Target, carbon monoxide dehydrogenase subunit G from bacteria: MQHASRSPMKLSGAYRFDVPRARLWQTLMDTSVVGSCIPGVSAFTPLGGDRYEIELSVRVGIVSGSYKGTLAITDAVEPESYRMTVEGSGARTEIRGSGSLALADDDEGTELSFEGDVQVTGVLARVGQRLMGTVAKSQIDRFFDCLRAKAAEG

Starting nanobody (VHH): QVQLVESGGGSAQPGGSLRLSCAVSGSISIILSAGWFRQAPGKQRELVARIKKSSTKINYADSVKGRFTISRDNGWNTVYLQSNSLKPEDSAVYYCNVVSFDFSRRSKEDYWGQGTQVTVSS

The two are predicted to dock like this:
């Protein structure tokens, strides 16, 4: 049985940005900036209604491959928080995720925090949660490092 | 649910040392920071030291810089305050603090311990 259901992998993190919440919010909602920060991205396209199409390639061992999916942002309260969901597939693998992101003032800057759940089924589910967690965390760190630089350019 | 339990307080001589510990337990979604505050009689509670998850910079009150060191384990289950070169003015109730973010309420949540007394005599 190749597609047994498993408990979601939990992810969380916190990142400091040296810009106010409003500026960081604008950066997070800028499709061009966000698209340029996703590692391996080939497309990040608005679909309307706070939905986005993502196409990307991953080159990390057995998880390597092309992936395509959609991201939806819901329950947004500018410039404070939103929820997101992701559905995607690639390399005979399905990915579903959901989570929340929040911005809080931190002195003259912003502290971004997130928490979420990711469920992976198919071929990637066999790599184990530790490897998938390491890869996911690395990708998220790279994204926010890039985003930090972009937000500071204003 | 969330519990913060301080230990390691007590009496010390001037110039002595105490190591405070704070055990953090319960369900916390994400810890943003952990720290120590203190309050002497008749004074407002003041920050002593704080570690943030989002930063490598550690905040110390000017009055304890060079004498106190905050640390924590990798899982944020225990937070420590190594208090060296103690002075009578360090006498206070010391409180452990943890700040988390509650995504359901869209707010930061402060959790506090019951406090541990530090008394530095002459």
């Amino acid at each position: 049985m190749q597609h047994a259901s498993r408990s979601p992998m939990k992810l969380s993190g916190a990142y400091r940005f040296d810009v106010p919440r409003a500026r960081l919010w604008q950066t997070l909602m800028d499709t061009s900036v966000v698209g340029s920060c996703i590692p391996g991205v080939s497309a990040f396209t608005p679909l309307g209604g706070d939905r986005y199409e993502i196409e990307l390639s991953v080159r990390v061992g057995i998880v390597s491959g092309s992936y395509k999916g959609t991201l939806a942002i819901t329950d947004a309260v500018e410039p404070e928080s939103y929820r997101m969901t992701v559905e995607g597939s690639g390399a005979r693998t399905e990915i579903r995720g959901s989570g929340s992101l929040a911005l809080a003032d931190d002195d003259e800057g912003t502290e971004l925090s997130f928490e979420g759940d990711v469920q992976v089924t198919g071929v990637l589910a066999r790599v184990g949660q530790r490897l998938m967690g390491t890869v996911a965390k690395s990708q998220i760190d790279r994204f926010f490092d890039c985003l930090r630089a972009k937000a500071a350019e204003g | 649910q969330v519990q913060l339990v301080e230990s390691g307080g007590g009496s010390a001589q001037p110039g002595g040392s105490l190591r405070l510990s704070c055990a953090v337990s319960g369900s916390i979604s994400i810890i943003l920071s952990a720290g120590w505050f203190r309050q002497a009689p008749g004074k407002q509670r003041e920050l002593v030291a704080r570690i943030k998850k989002s930063s490598t910079k550690i905040n110390y009150a000017d009055s304890v810089k060079g004498r106190f060191t905050i640390s924590r384990d990798n899982g944020w289950n225990t937070v420590y305050l190594q208090s060296n070169s103690l002075k009578p003015e360090d006498s206070a109730v010391y409180y452990c603090n943890v700040v988390s973010f509650d995504f359901s309420r869209r707010s930061k949540e402060d959790y506090w311990g019951q406090g541990t007394q530090v008394t530095v005599s002459s």

The site lay on the target's β-strands, taking in Ser12 to Arg16, Ser81, Ser100 to Ala102, Asp106, Glu111 and Ser113 to Glu115. Residues are numbered sequentially along each chain, not by an antibody scheme. All structures and binding effects described here were computed, not measured. Each mutant was made from, and compared with, the current lead, initially the starting nanobody.

The first mutant, S29H/L32K, altered CDR1, where Ser29 grazed the target's Glu115 and Leu32 rested against its Glu111. Predicted binding was much weaker. No reliable complex emerged, so there was no sign that a lysine could exploit the nearby glutamate.

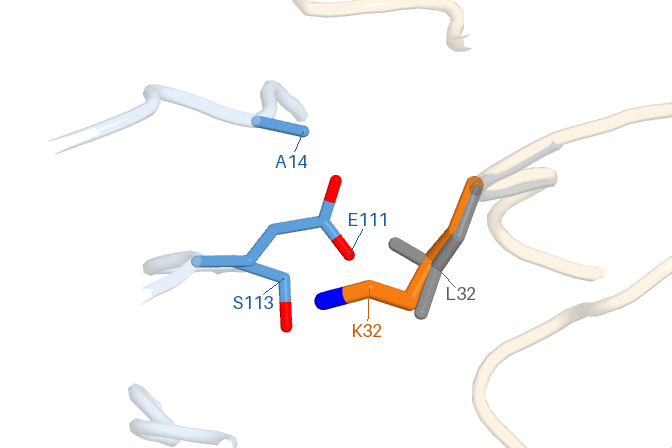
L32K overlaid on the earlier pose near target Ala14, Glu111 and Ser113, with the old side chain gray, the new one orange and target residues blue. The close-ups each come from a single predicted structure, whose polar contacts are dashed; some don't hold up in repeat predictions, and the text doesn't count them.

S29D/I30N/S54L changed Ser29 again, along with Ile30, which lay against target Ser12 and Gly13. In CDR2, Ser54 touched the target's Ala14, Tyr15 and Arg16 and hydrogen-bonded to its Glu111. The calculation strongly disfavored this mutant and could not place it with confidence. Charge repulsion from Glu115, a lost nonpolar contact and a lost hydroxyl were all plausible causes.

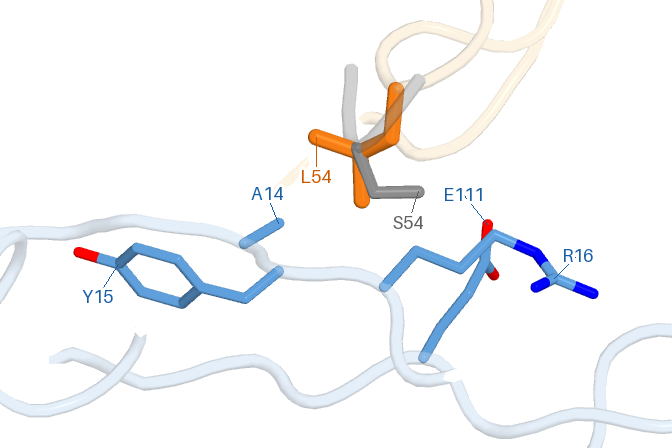
S54L with target Ala14, Tyr15, Arg16 and Glu111.

In CDR3, R106M/K108T replaced Arg106, which touched target Val77 and hydrogen-bonded to target Ser81, and Lys108, which formed a salt bridge with target Glu111. The mutant was predicted to bind far more weakly, and its orientation was uncertain. Removing positive charge beside an acidic surface may have been costly.

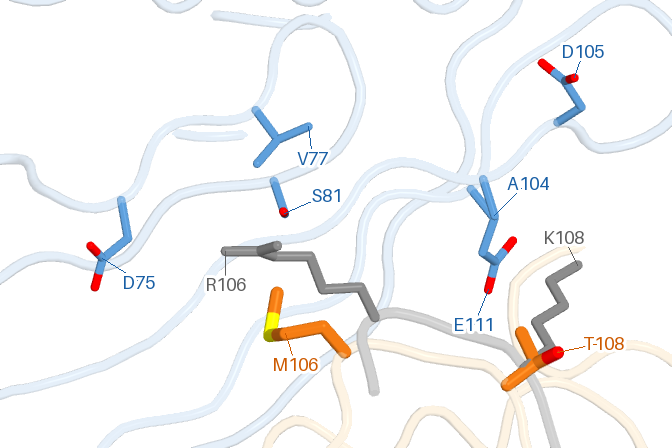
R106M/K108T with target residues including Val77, Ser81 and Glu111.

I30Y/F103E paired a change at Ile30, beside target Ser12 and Gly13, with one at Phe103 in CDR3, whose ring lay across target Ser100 to Ala102 and Ser113 to Glu115. It was expected to be a much weaker binder, with no dependable pose. Glutamate would put a charge near Glu115 in place of a broad nonpolar face, and tyrosine may have been too bulky at position 30.

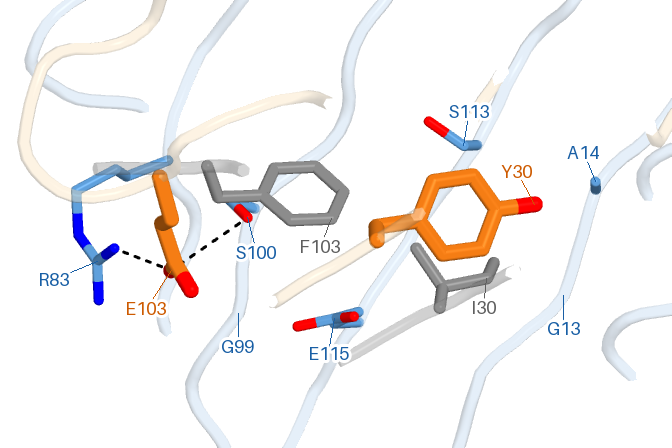
I30Y/F103E with target residues including Gly13, Ser100, Ser113 and Glu115.

I30V/K53R shortened the same isoleucine and replaced Lys53 in CDR2, which leaned on target Ala14. Predicted binding was stronger, and this mutant became the current lead. Val30 touched the target's Ser12 and Glu115, while Arg53 kept the Ala14 contact and hydrogen-bonded to both the backbone and side chain of Ser12. The binder's Arg106 left target Val77. Arginine's guanidinium group offered a likely explanation through its added hydrogen bonds, although valine may have contributed.

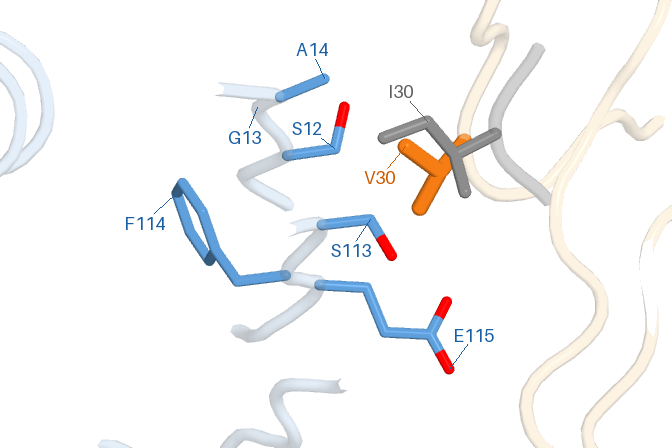
I30V with target Ser12 to Ala14 and Ser113 to Glu115.

E109N/D110E concerned CDR3 residues that had no persistent contact with the target. The calculation favored the pair, which was carried forward. Neither new side chain engaged the target, but Arg106 regained its contact with target Val77. The contacts did not explain the gain well; reduced negative charge or a subtle adjustment of the loop might have helped.

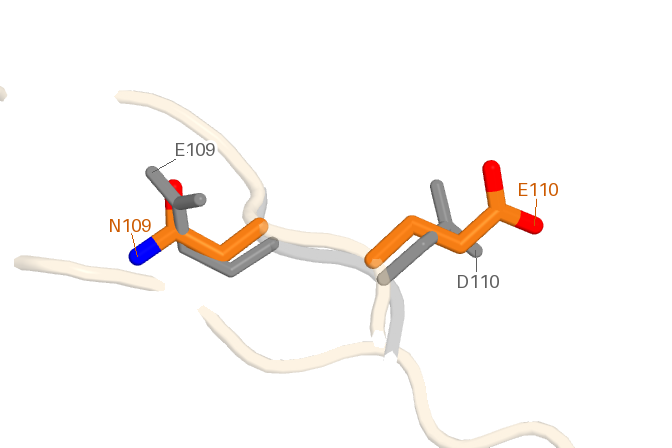
E109N/D110E, with no target residue close enough to be drawn.

F103M/K108G replaced the ring spanning the target strands around Ala102 and Ser113, and the lysine paired with target Glu111. These changes were predicted to weaken binding greatly, and no credible complex was obtained. Methionine is nonpolar but lacks a flat, rigid face, while glycine cannot form the salt bridge and may loosen the loop.

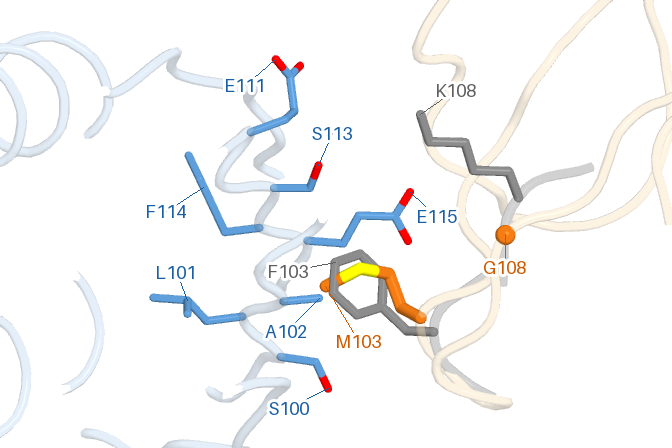
F103M/K108G with target Ser100 to Ala102, Glu111 and Ser113 to Glu115.

F101E/F103N changed Phe103 together with Phe101, its CDR3 neighbor against target Ala102. Predicted binding was far weaker, with the binder's position unresolved. Small or charged polar side chains probably could not replace the surface that the rings had buried.

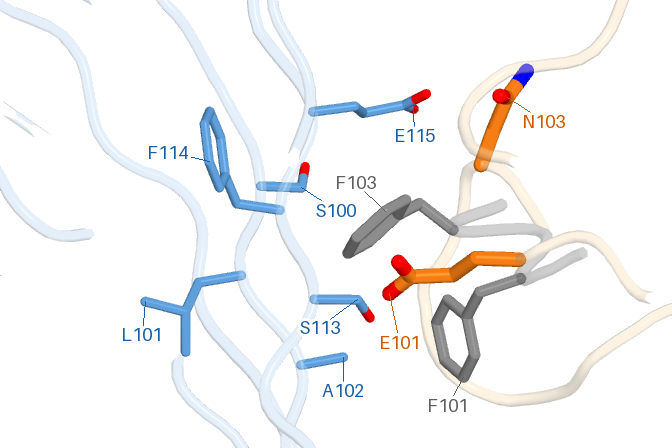
F101E/F103N overlaid on the earlier pose, with target Ser100 to Ala102 and Ser113 to Glu115.

F101W/F103Y exchanged the same phenylalanines, on and around target Ala102, for other aromatic residues. The mutant was heavily disfavored by the calculation and had no trustworthy pose. Aromatic character alone appeared insufficient: the larger indole, the added hydroxyl or both may have fitted poorly.

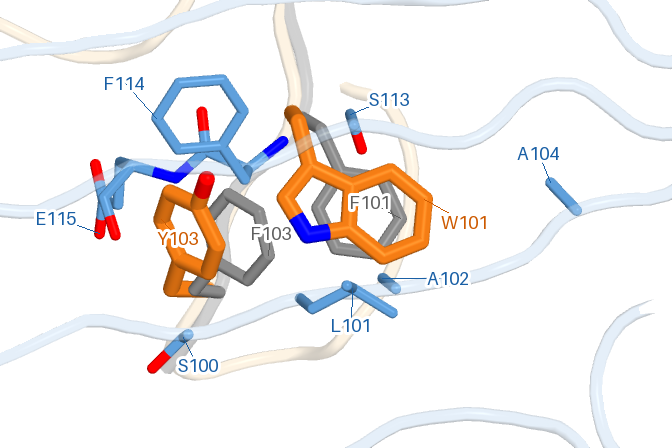
F101W/F103Y overlaid on the earlier pose, with target residues including Ala102, Ala104 and Ser113.

S54N/F103Y combined tyrosine at the strand-spanning position with a change at Ser54, the hydrogen-bond partner of target Glu111. It was predicted to bind much more weakly and could not be docked convincingly. Asparagine can donate hydrogen bonds, but perhaps not with serine's geometry, and the tyrosine was an equally possible cause.

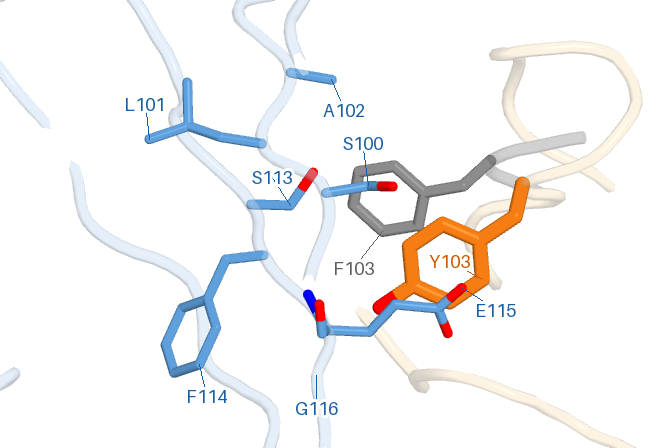
F103Y overlaid on the earlier pose, with target Ser100 to Ala102 and Ser113 to Gly116.

K52Y/S54L altered CDR2 at Lys52, which formed a salt bridge with target Asp106, and at Ser54, next to target Ala14 to Arg16 and Glu111. A far weaker binder was expected. In a shifted pose, Tyr52 lay against target Asp106 and Asp107, and Leu54 kept serine's neighbors without the hydrogen bond. Arg53 gave up its bond to target Ser12 and its Ala14 contact for a salt bridge with Glu111, Val30 left Ser12, and Leu32 reached target Ala104. The new contacts apparently did not compensate for the lost polar pairings.

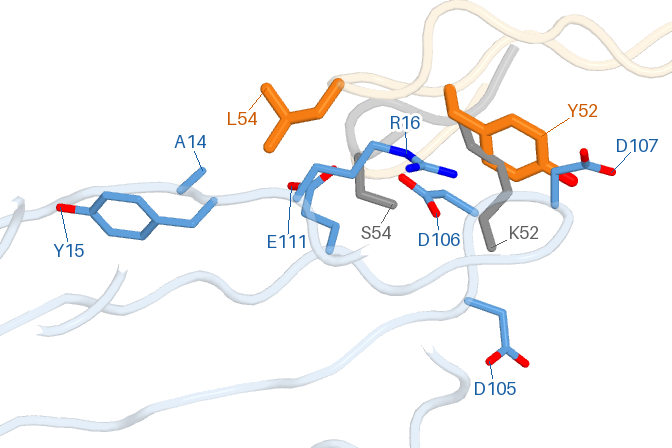
K52Y/S54L with the old binder overlaid on the new pose, near target Ala14 to Arg16, Asp106, Asp107 and Glu111.

S55T/F101Y changed Ser55 in CDR2, which made no lasting contact, and Phe101, which touched target Ala102. The mutant was predicted to bind more tightly and became the current lead. Thr55 reached the target's Arg16, and Tyr101 added its Ser113 while keeping Ala102. An extra methyl and an extra hydroxyl each seemed to extend the interface without disturbing it, though their effects were not separated.

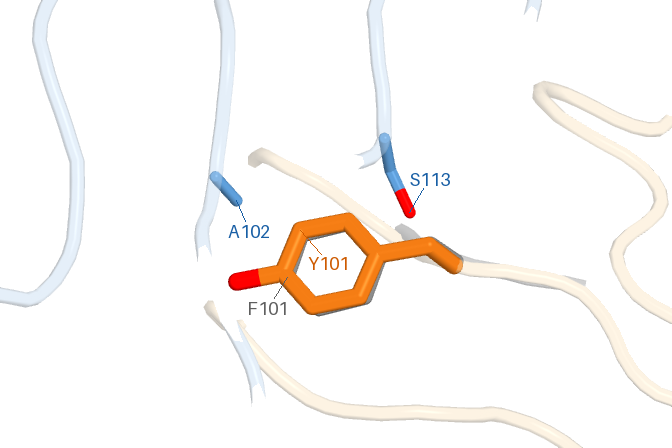
F101Y with target Ala102 and Ser113.

S54D/F103Y again replaced the serine bonded to target Glu111 and the phenylalanine over target Ser100 to Ala102 and Ser113 to Glu115. Predicted binding was much weaker, and no pose could be trusted. Aspartate would probably repel Glu111. Tyrosine at 103 had now accompanied large losses with several different partners, which cast suspicion on it without isolating its effect.

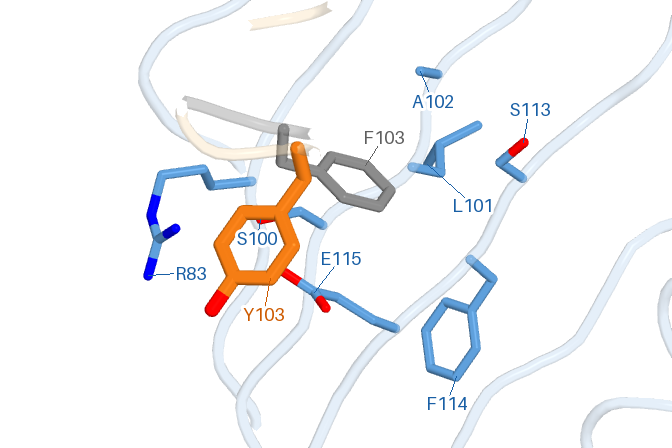
F103Y overlaid on the earlier pose, with target residues including Arg83, Ser100 and Glu115.

S33A/S100G/R105T changed the binder's Ser33 in CDR1 and its Ser100 and Arg105 in CDR3, none of which consistently touched the target. Together they were predicted to strengthen binding, and all were retained. The new residues also stayed clear of the target. Val30 moved from target Ser12 and Glu115 to Ser113, and a hydrogen bond from the binder's Ser29 to Glu115 was lost. These contacts did not account for the gain, which may have reflected loop conformation.

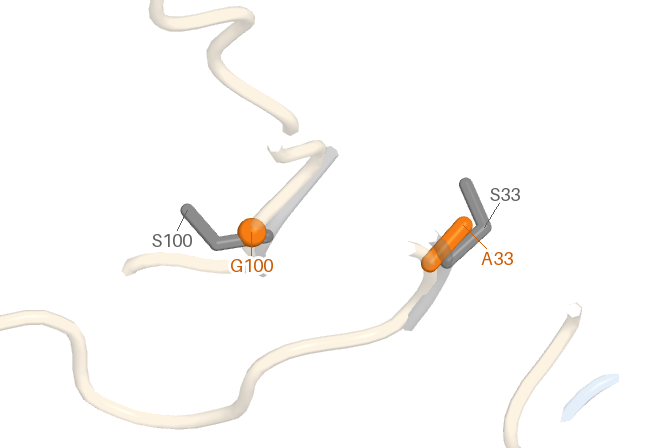
S33A/S100G, with no target residue close enough to be drawn.

R53I/Y101F/F103D replaced Arg53, bonded to target Ser12 and touching Gly13 and Ala14; Tyr101, against target Ala102 and Ser113; and the broadly contacting Phe103. The calculation strongly disfavored the combination and gave no reliable arrangement. Phenylalanine at 101 had been tolerated earlier, so the lost arginine hydrogen bonds and an aspartate near target Glu115 were likelier causes.

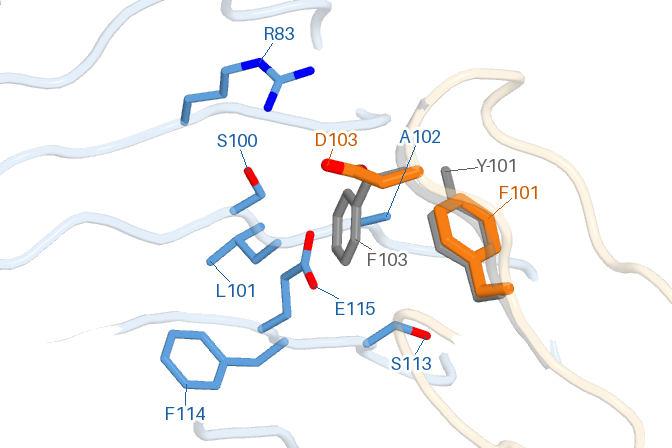
Y101F/F103D overlaid on the earlier pose, with target Arg83, Ser100 to Ala102 and Ser113 to Glu115.

V30G/F103L changed Val30, now against target Ser113, and Phe103, which covered that serine and the adjacent strand. It was expected to be a far weaker binder, and its placement was uncertain. Both changes reduced nonpolar surface, and branched leucine may have matched the strands less well than a flat ring.

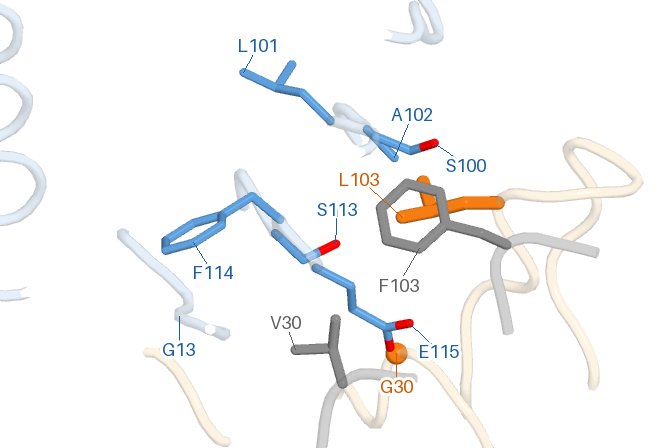
V30G/F103L with target Gly13, Ser100 to Ala102 and Ser113 to Glu115.

The best design overall was therefore I30V/S33A/K53R/S55T/S100G/F101Y/R105T/E109N/D110E. It was predicted to bind far more tightly than the starting nanobody, with a confidently modelled interface.

Its sequence was: QVQLVESGGGSAQPGGSLRLSCAVSGSISVILAAGWFRQAPGKQRELVARIKRSTTKINYADSVKGRFTISRDNGWNTVYLQSNSLKPEDSAVYYCNVVGYDFSTRSKNEYWGQGTQVTVSS

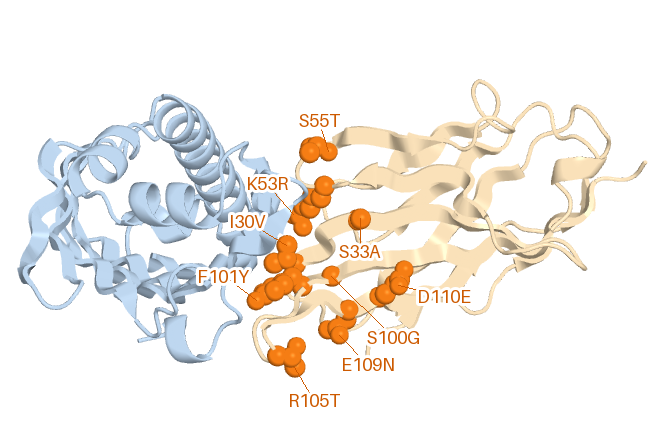
The whole final complex, with the target pale blue, the binder pale orange and side chains that differ from the start as orange spheres.

The predictions favored a binder that covered the target's strands with aromatic rings and met its acidic residues with complementary polar groups. Phe103 lay across target Ser100 to Ala102 and Ser113 to Glu115, supported by Tyr101 and a compact nonpolar Val30, with Leu32 against target Glu111. Lys52 and Lys108 supplied positive charges for target Asp106 and Glu111, and the small hydroxyl of Ser54 also bonded to Glu111. Arg53 donated hydrogen bonds to target Ser12, and Thr55 reached target Arg16.

The calculations argued against replacing Phe103 or Ser54, even conservatively, removing either salt-bridging lysine, or placing glycine, asparagine or tyrosine at position 30. Because every mutant carried several changes, these preferences remained inferences. Predicted gains came instead from modest changes around those anchors, including loop positions that did not touch the target.